An arginine projects from a helix among small alanines, the most distinctive residue of a site that also takes in two glycine-containing loops. The target is a DUF1707 domain-containing protein from Candidatus Nealsonbacteria, possibly a single domain of it, and the binder was an antibody Fv.

Target sequence: MSNLSDAELRQRIKQLEAQGKTGVTDPELDALNRAQTDRLSDEEILSLIKSRPSQGKPIGKLAAAARARNLSF

Starting Fv: VH: EVKLVESGPELKKPGETVKISCKASGFVFTSQEMNWVKQAPGKGLKWMGWIYIGTGKPTYADDFKGRFAFSLETSASTAYLQINNLKNEDTATYFCARDDPEYDGLLYWGQGTTLTVSS VL: DIVMTQAPATLSVTPGDRVSLSCRASQSVSTLLYWYQQKSHESPRLLLKYISLPESGIPSRFSGSGSGSDFTLTINSVEPEDVGMYYCQNQQSIPWTFGGGTKLEIK

Structure prediction before any mutation:
Amino acid sequence: MSNLSDAELRQRIKQLEAQGKTGVTDPELDALNRAQTDRLSDEEILSLIKSRPSQGKPIGKLAAAARARNLSF
Amino acid sequence: EVKLVESGPELKKPGETVKISCKASGFVFTSQEMNWVKQAPGKGLKWMGWIYIGTGKPTYADDFKGRFAFSLETSASTAYLQINNLKNEDTATYFCARDDPEYDGLLYWGQGTTLTVSS
Amino acid sequence: DIVMTQAPATLSVTPGDRVSLSCRASQSVSTLLYWYQQKSHESPRLLLKYISLPESGIPSRFSGSGSGSDFTLTINSVEPEDVGMYYCQNQQSIPWTFGGGTKLEIK
Repeated sequence: MSNLSDAELRQRIKQLEAQGKTGVTDPELDALNRAQTDRLSDEEILSLIKSRPSQGKPIGKLAAAARARNLSF
Repeated sequence: EVKLVESGPELKKPGETVKISCKASGFVFTSQEMNWVKQAPGKGLKWMGWIYIGTGKPTYADDFKGRFAFSLETSASTAYLQINNLKNEDTATYFCARDDPEYDGLLYWGQGTTLTVSS
Repeated sequence: DIVMTQAPATLSVTPGDRVSLSCRASQSVSTLLYWYQQKSHESPRLLLKYISLPESGIPSRFSGSGSGSDFTLTINSVEPEDVGMYYCQNQQSIPWTFGGGTKLEIK
């Protein structure tokens, strides 16, 4: 997981999602989602949590990462 | 199929201890939070807190600091709510619930465990 | 803690009515406000996320609006199966407080 480039990570996530898999049921996709959010700074996470919901975009993975880091948002 | 199945109804006396289970199936159990929600008879929903499944770290709402403990048995995909030194006011239905991993919001709910505490 | 206040406590209506359920937060809740329905003897059901975004399978008669600290759940044409309790919930900050609920009933 930590060995993948950002592009490789996105590609593998897209590949699994195209198979109809989700992070709820697929352990690899769950681990990839966590690896993706682990690369974000605290400030990036908080900024995305603030901006994405008004666009109808999901923040569940970001919110989970923020909670794991004890960030208020 | 994603499911949360809670243990059966409990009848207890004041001062006793209860441990309610919530078994997850169809979930990747090692990610996100398991939430606990109390609903006293005829009353509304009250968020008790959560346990982060990745670390086992609990967070409690203020009213539930003390006699309440969240725990996990990850090998069994099961979360637990333990209530010590039971009081009459603990009479309620207790739900486990998980967020939608995409949008948050409590999307997945157990069927509820009814606890009756009476002398 | 953000206190969520719902009004009215009970709303008695006729099928076909347009109804609005109020949810007021004691502090600003940006966008992480959720609505739930709970029918008698059932677990709660997620209706709306992010103030106004319906969950999959929710009938189009349910809509949400509001911003800041004042939010509304609207049922455009009430159906008999809509009887139950409705709760708003703050997920903007911990604790994730619920409102006291609004009971929807048919006259």

All the structures and binding effects described here were computed, and none was measured. Numbering runs sequentially along each chain rather than following an antibody scheme. Each variant was built on, and compared with, the best design up to that point, called the reference.

## Variant 1: three VH aromatics

Where VH F27G+Y52R+Y103F was made, predicted affinity was preserved. The mutations removed a ring from CDR-H1, put a positive charge in CDR-H2 and took a hydroxyl off CDR-H3. Neither this variant nor the starting Fv could be placed reliably on the target, so the tie said little about these positions. The starting Fv remained the reference.

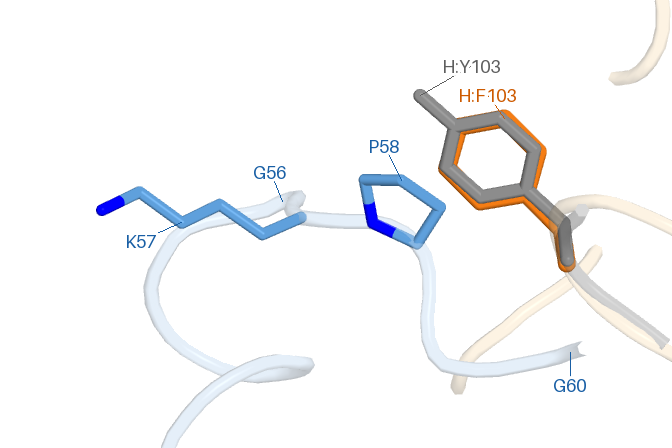
VH Y103F, with the old side chain in gray, the new one in orange, and target Gly56, Lys57, Pro58 and Gly60 in blue. These views use one predicted model apiece and draw its polar contacts as dashes; the description keeps to bonds found in a majority of the models.

## Variant 2: VH positions 28, 104 and 108

The VH V28L+D104N+Y108L variant was predicted to bind about as strongly as the reference. It did adopt a defined pose, in which VH Leu28 made a main-chain hydrogen bond with target Val24 and lay against Val24, Thr25, Pro27 and Asp30. In CDR-H3, VH Asn104 only grazed the target around Ile59 and Arg67, and VH Leu108 found no lasting partner. The clearer pose brought no advantage, and the mutations were dropped.

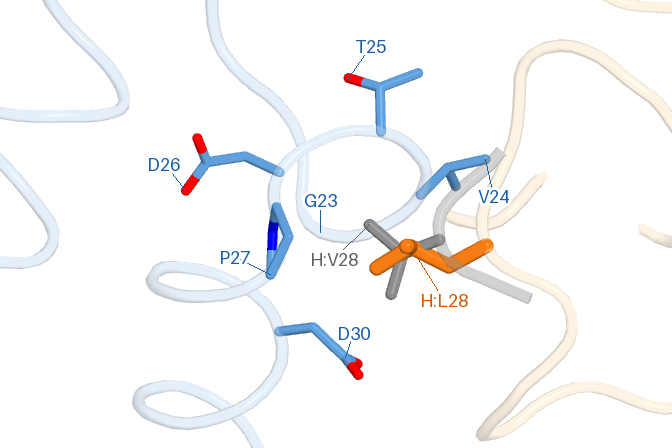
VH V28L beside the target stretch from Gly23 to Pro27, and Asp30.

## Variant 3: CDR-H1 and CDR-L3

With VH V28Q + VL Q92M, the Fv was a weaker predicted hit than the reference. A compact hydrophobic residue in CDR-H1 became longer and polar, while CDR-L3 lost an amide. Without a dependable pose for either design, the loss could not be traced to a contact or to one mutation. Neither was kept.

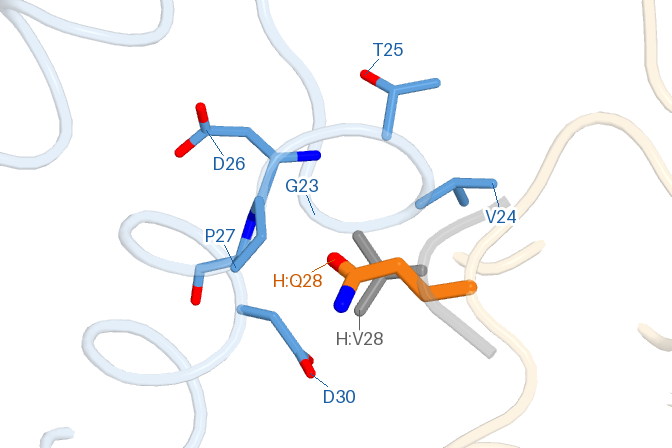
VH V28Q with target Val24, Thr25, Asp26, Pro27 and Asp30.

## Variant 4: a methyl group in CDR-L1

Where VL T31S was made, computed affinity held level. Serine keeps the hydroxyl of threonine and lacks only its methyl group. The Fv's placement stayed uncertain after this small change, and the reference kept its threonine.

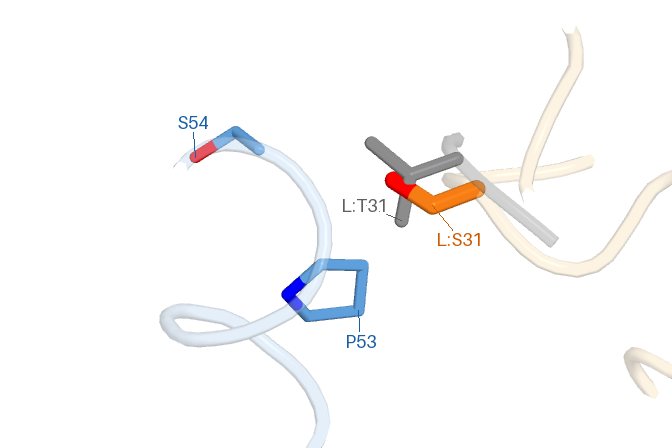
VL T31S near target Pro53 and Ser54.

## Variant 5: branching at VL position 32

The VL L32I variant was expected to bind as strongly as the reference. Moving the branch point altered the side chain's shape while leaving it hydrophobic and the same size. There was again no trustworthy interface to inspect, and the mutation was set aside.

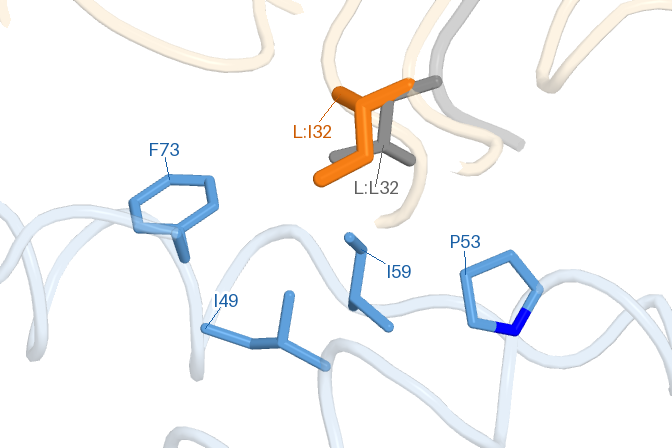
VL L32I with target Ile49, Pro53, Ile59 and Phe73.

## Variant 6: CDR-H1, CDR-H3 and CDR-L1

With VH F27I+Y103W + VL L32R, the Fv was a stronger predicted hit than the reference. It now settled onto the target, with each new side chain in contact. VH Ile27 met target Val24, VH Trp103 lay along target Gly56, Lys57 and Pro58, and VL Arg32 rested on target Ile59.

A broad indole suits such a loop, where glycine exposes the backbone and proline offers a ring to stack against. Still, the mutations arrived together, so none could take the credit alone. This variant became the reference.

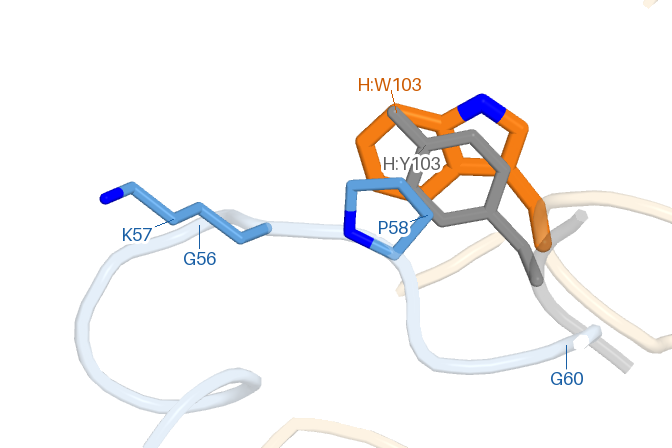
VH Y103W against target Gly56, Lys57, Pro58 and Gly60.

## Variant 7: position 50 in both chains

Where VH W50Y + VL Y50W was made, predicted affinity fell sharply. In the reference, VH Trp50 lay against target Arg67, while VL Tyr50 touched target Pro53 and Pro58 and hydrogen-bonded to the backbone of Lys57. The swap offered the arginine a smaller aromatic face and replaced the VL phenol with a bulkier ring lacking its hydroxyl. Either change may have mattered, but the variant had no reliable pose to tell from, and it was discarded.

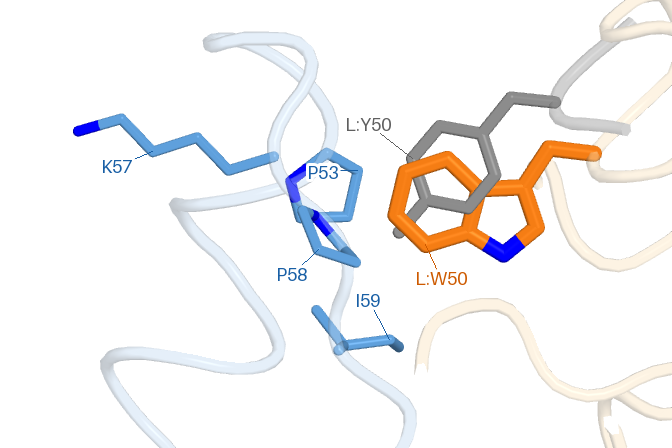
VL Y50W with target Pro53, Lys57, Pro58 and Ile59.

## Variant 8: VH positions 30, 57 and 108

The VH T30I+K57Y+Y108F variant was predicted to bind much less strongly. Beforehand, VH Thr30 had only brushed target Asp30 and Arg34, VH Lys57 had hydrogen-bonded to target Asn70, and VH Tyr108 had leaned on target Val24. Losing the lysine's bond, or setting a hydrophobic group beside charged residues, could have been costly. The pose became uncertain, leaving the cause unresolved, and the reference stood.

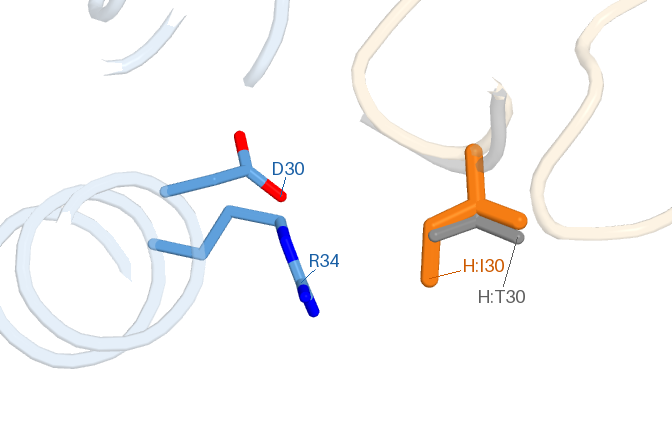
VH T30I near target Asp30 and Arg34.

## Variant 9: VH positions 28 and 102

With VH V28T+E102D, the Fv was a far weaker hit in the prediction, and it lost its defined pose. VH Val28 had made a main-chain hydrogen bond with target Val24 and nestled against Val24 through Pro27 and Asp30. VH Glu102 had contacted target Pro58, bonded backbone to backbone with Gly60 and formed a salt bridge with Lys61, although it also sat near the like charge of target Glu17.

Threonine puts a hydroxyl where valine packs a methyl, and aspartate pulls the carboxylate closer to the main chain. Either might have disturbed a closely fitted backbone contact. Both were dropped.

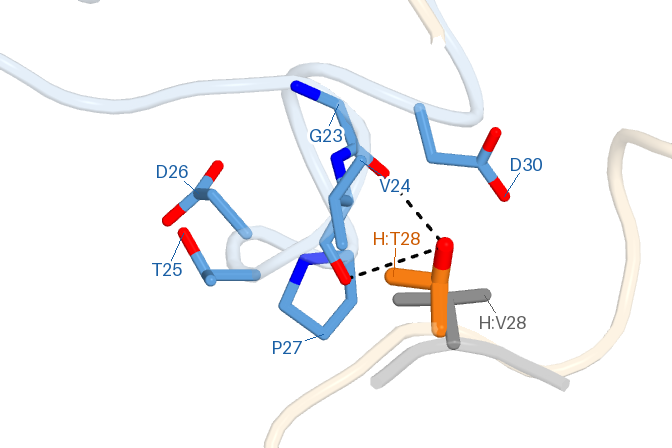
VH V28T with target Gly23 through Pro27, and Asp30.

## Variant 10: the CDR-H3 proline

Where VH P101Q was made, modelled affinity was essentially unchanged. VH Pro101 had rested on target Val24. The glutamine instead contacted target Gly23, hydrogen-bonded to its backbone and to Asp30 and Asn33, and made a main-chain bond with Lys61. VL Trp96 also came against target Arg67. The new bonds may only have repaid the cost of desolvating an amide and loosening the loop. The reference kept its proline.

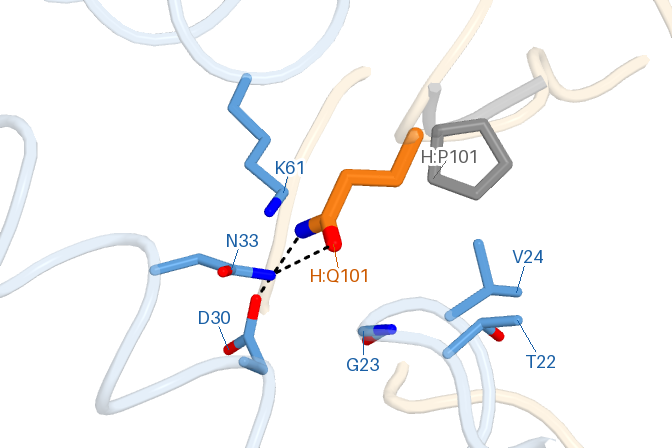
VH P101Q among target Thr22, Gly23, Val24, Asp30, Asn33 and Lys61.

## Variant 11: VH position 99 and VL position 31

The VH D99N + VL T31S variant was predicted to bind much more strongly. Direct contacts did not explain this: VH residue 99 only skimmed target Arg67 before and after, and VL Ser31 gave up the packing and backbone hydrogen bond that threonine had made with target Pro53.

The gains lay nearby. VH Glu102 added a main-chain bond with target Ile59, VH Trp103 reached target Pro53, and VL Arg32 moved from target Ile59 to Phe73, suggesting that the loops had reseated. VL T31S alone had been neutral, but in the poorly placed starting Fv, so that result could not single out VH D99N here. Both mutations entered the new reference.

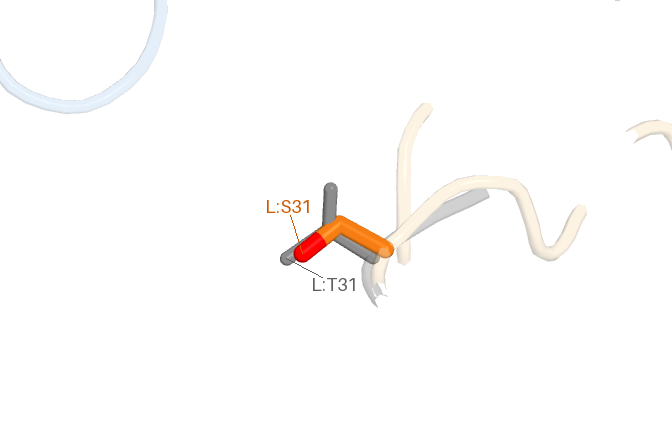
VL T31S, with the old binder laid onto the new pose and no target residue close enough to draw.

## Variant 12: VL position 94

With VL I94T, the Fv was a predicted hit comparable to the reference. Neither side chain held a contact with the target, which probably explains why a hydrophobic-to-polar change in this part of CDR-L3 was tolerated. It was not carried forward.

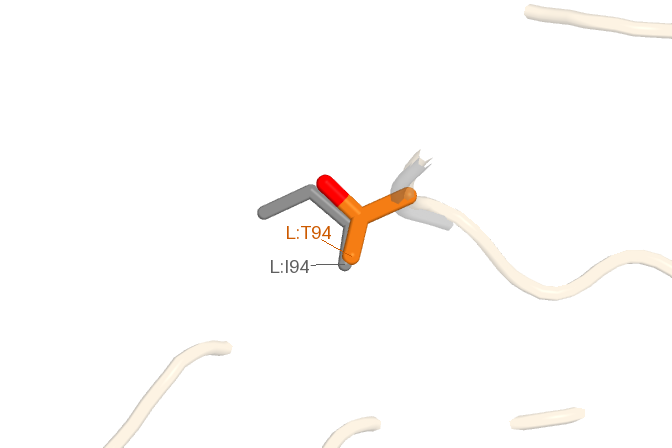
VL I94T, with no target residue near enough to be shown.

## Variant 13: the charge at VH position 102

Where VH E102Q was made, predicted affinity was maintained. Glutamine, which matches glutamate in length, kept both the packing against target Pro58 and the main-chain bonds with Ile59 and Gly60. The salt bridge to target Lys61 was no longer among this reference's contacts, and the charge appeared dispensable. The reference was left as it was.

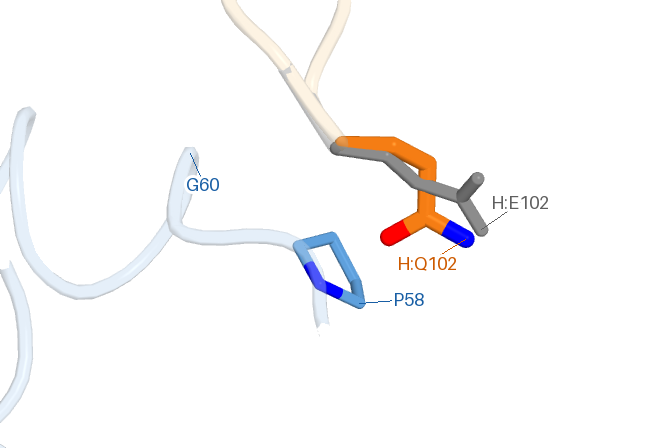
VH E102Q beside target Pro58 and Gly60.

## Variant 14: the CDR-L1 arginine

The VL R32G variant was expected to bind far less strongly. VL Arg32 had lain against target Phe73, despite being close to the positive charge of target Arg67. Glycine made no stable contact, and VH Trp103 also lost touch with target Pro53. The long side chain's packing, and perhaps its support for CDR-H3, seemed to outweigh any repulsion, though glycine may also have made CDR-L1 too flexible. The arginine stayed.

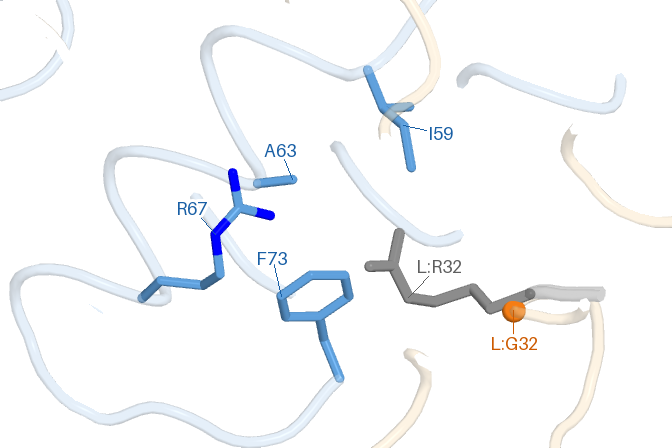
VL R32G with target Ile59, Ala63, Arg67 and Phe73.

## Variant 15: VH position 52

With VH Y52N, the Fv was a stronger computed hit than the reference. VH Tyr52 had pressed on target Ala68, whereas asparagine scarcely reached it, so no added contact accounted for the gain. The ring may have crowded the helix, with a small polar residue fitting more easily. This variant became the reference.

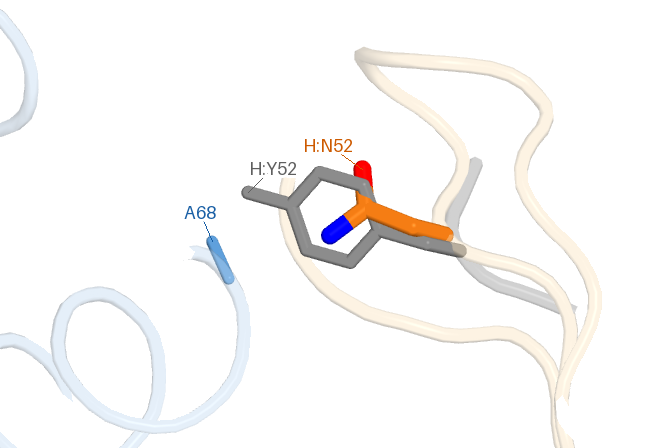
VH Y52N next to target Ala68.

## Variant 16: VH positions 27, 103 and 108

Where VH I27V+W103Q+Y108M was made, predicted affinity dropped steeply. VH Val27 and Met108 both kept contact with target Val24. VH Gln103, however, only grazed target Pro58, where tryptophan had covered Pro53, Gly56, Lys57 and Pro58.

VH Glu102 lost its packing on target Pro58 and its main-chain bond with Ile59, regaining the Lys61 salt bridge and its closeness to Glu17. VL Tyr50 also let go of target Pro53. Loss of the indole was the likeliest cause, though it was not tested alone. The variant was rejected.

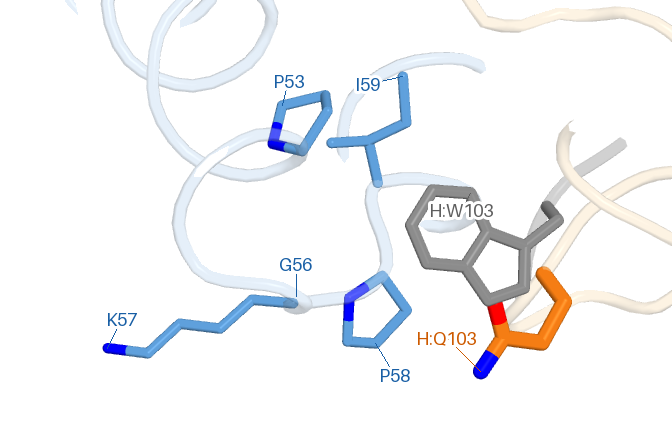
VH W103Q with target Pro53 and Gly56 through Ile59.

## Variant 17: VL position 94 revisited

The VL I94T variant, now made in a reference carrying VH Asn52, was predicted to bind about as strongly as that reference. Once more neither residue engaged the target, and isoleucine was retained.

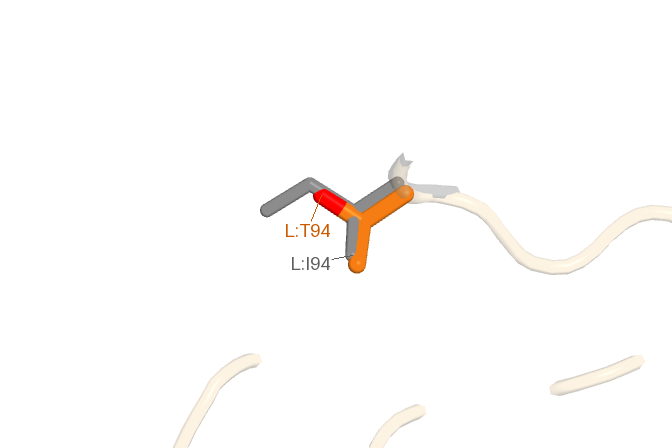
VL I94T, with no target residue within drawing distance.

## The best design and what the target favors

Variant 15 was the best overall, carrying VH F27I+Y52N+D99N+Y103W and VL T31S+L32R. It was predicted to bind far better than the starting Fv, with moderate confidence in the modelled interface.

Final Fv: VH: EVKLVESGPELKKPGETVKISCKASGIVFTSQEMNWVKQAPGKGLKWMGWINIGTGKPTYADDFKGRFAFSLETSASTAYLQINNLKNEDTATYFCARNDPEWDGLLYWGQGTTLTVSS VL: DIVMTQAPATLSVTPGDRVSLSCRASQSVSSRLYWYQQKSHESPRLLLKYISLPESGIPSRFSGSGSGSDFTLTINSVEPEDVGMYYCQNQQSIPWTFGGGTKLEIK

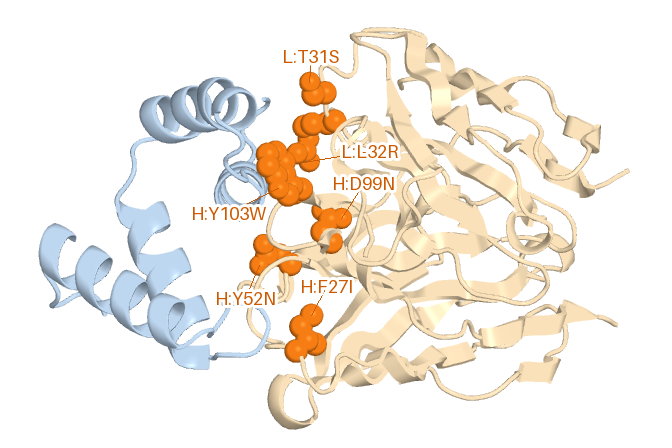
The whole final complex, with the target in pale blue, the binder in pale orange and the side chains that differ from the start as orange spheres.

The predictions favored a CDR-H3 that ran backbone to backbone along target Ile59 to Lys61, through VH Pro101 and Glu102, with glutamine tolerated at either position. Beside it, they favored a large aromatic at VH 103 over target Pro53 and Gly56 to Pro58, accompanied by VL Tyr50. A long side chain at VL 32, here arginine, lay on target Phe73, whose backbone hydrogen-bonded with VL Gln92.

Target Arg67 was met by the aromatic faces of VH Trp50 and VL Trp96 and the carboxylates of VH Glu33 and Asp104, none of which was tested singly. Target Val24 gathered hydrophobic packing from VH Ile27, Val28, Pro101 and Tyr108, with a main-chain bond from VH Val28 and a nearby hydrogen bond from VH Ser31 to target Asp30. Opposite target Ala68, a small asparagine at VH 52 was preferred to tyrosine.

The predictions argued against glycine at VL 32. With less certainty, since these mutations came in groups, they also disfavored replacing the VH 103 indole with an amide, swapping the position 50 aromatics, combining a polar VH 28 with a shorter VH 102, and making VH T30I+K57Y+Y108F. Extra hydrogen bonds or a salt bridge did not ensure better predicted binding, which seemed to depend more on a close fit to the target's loops.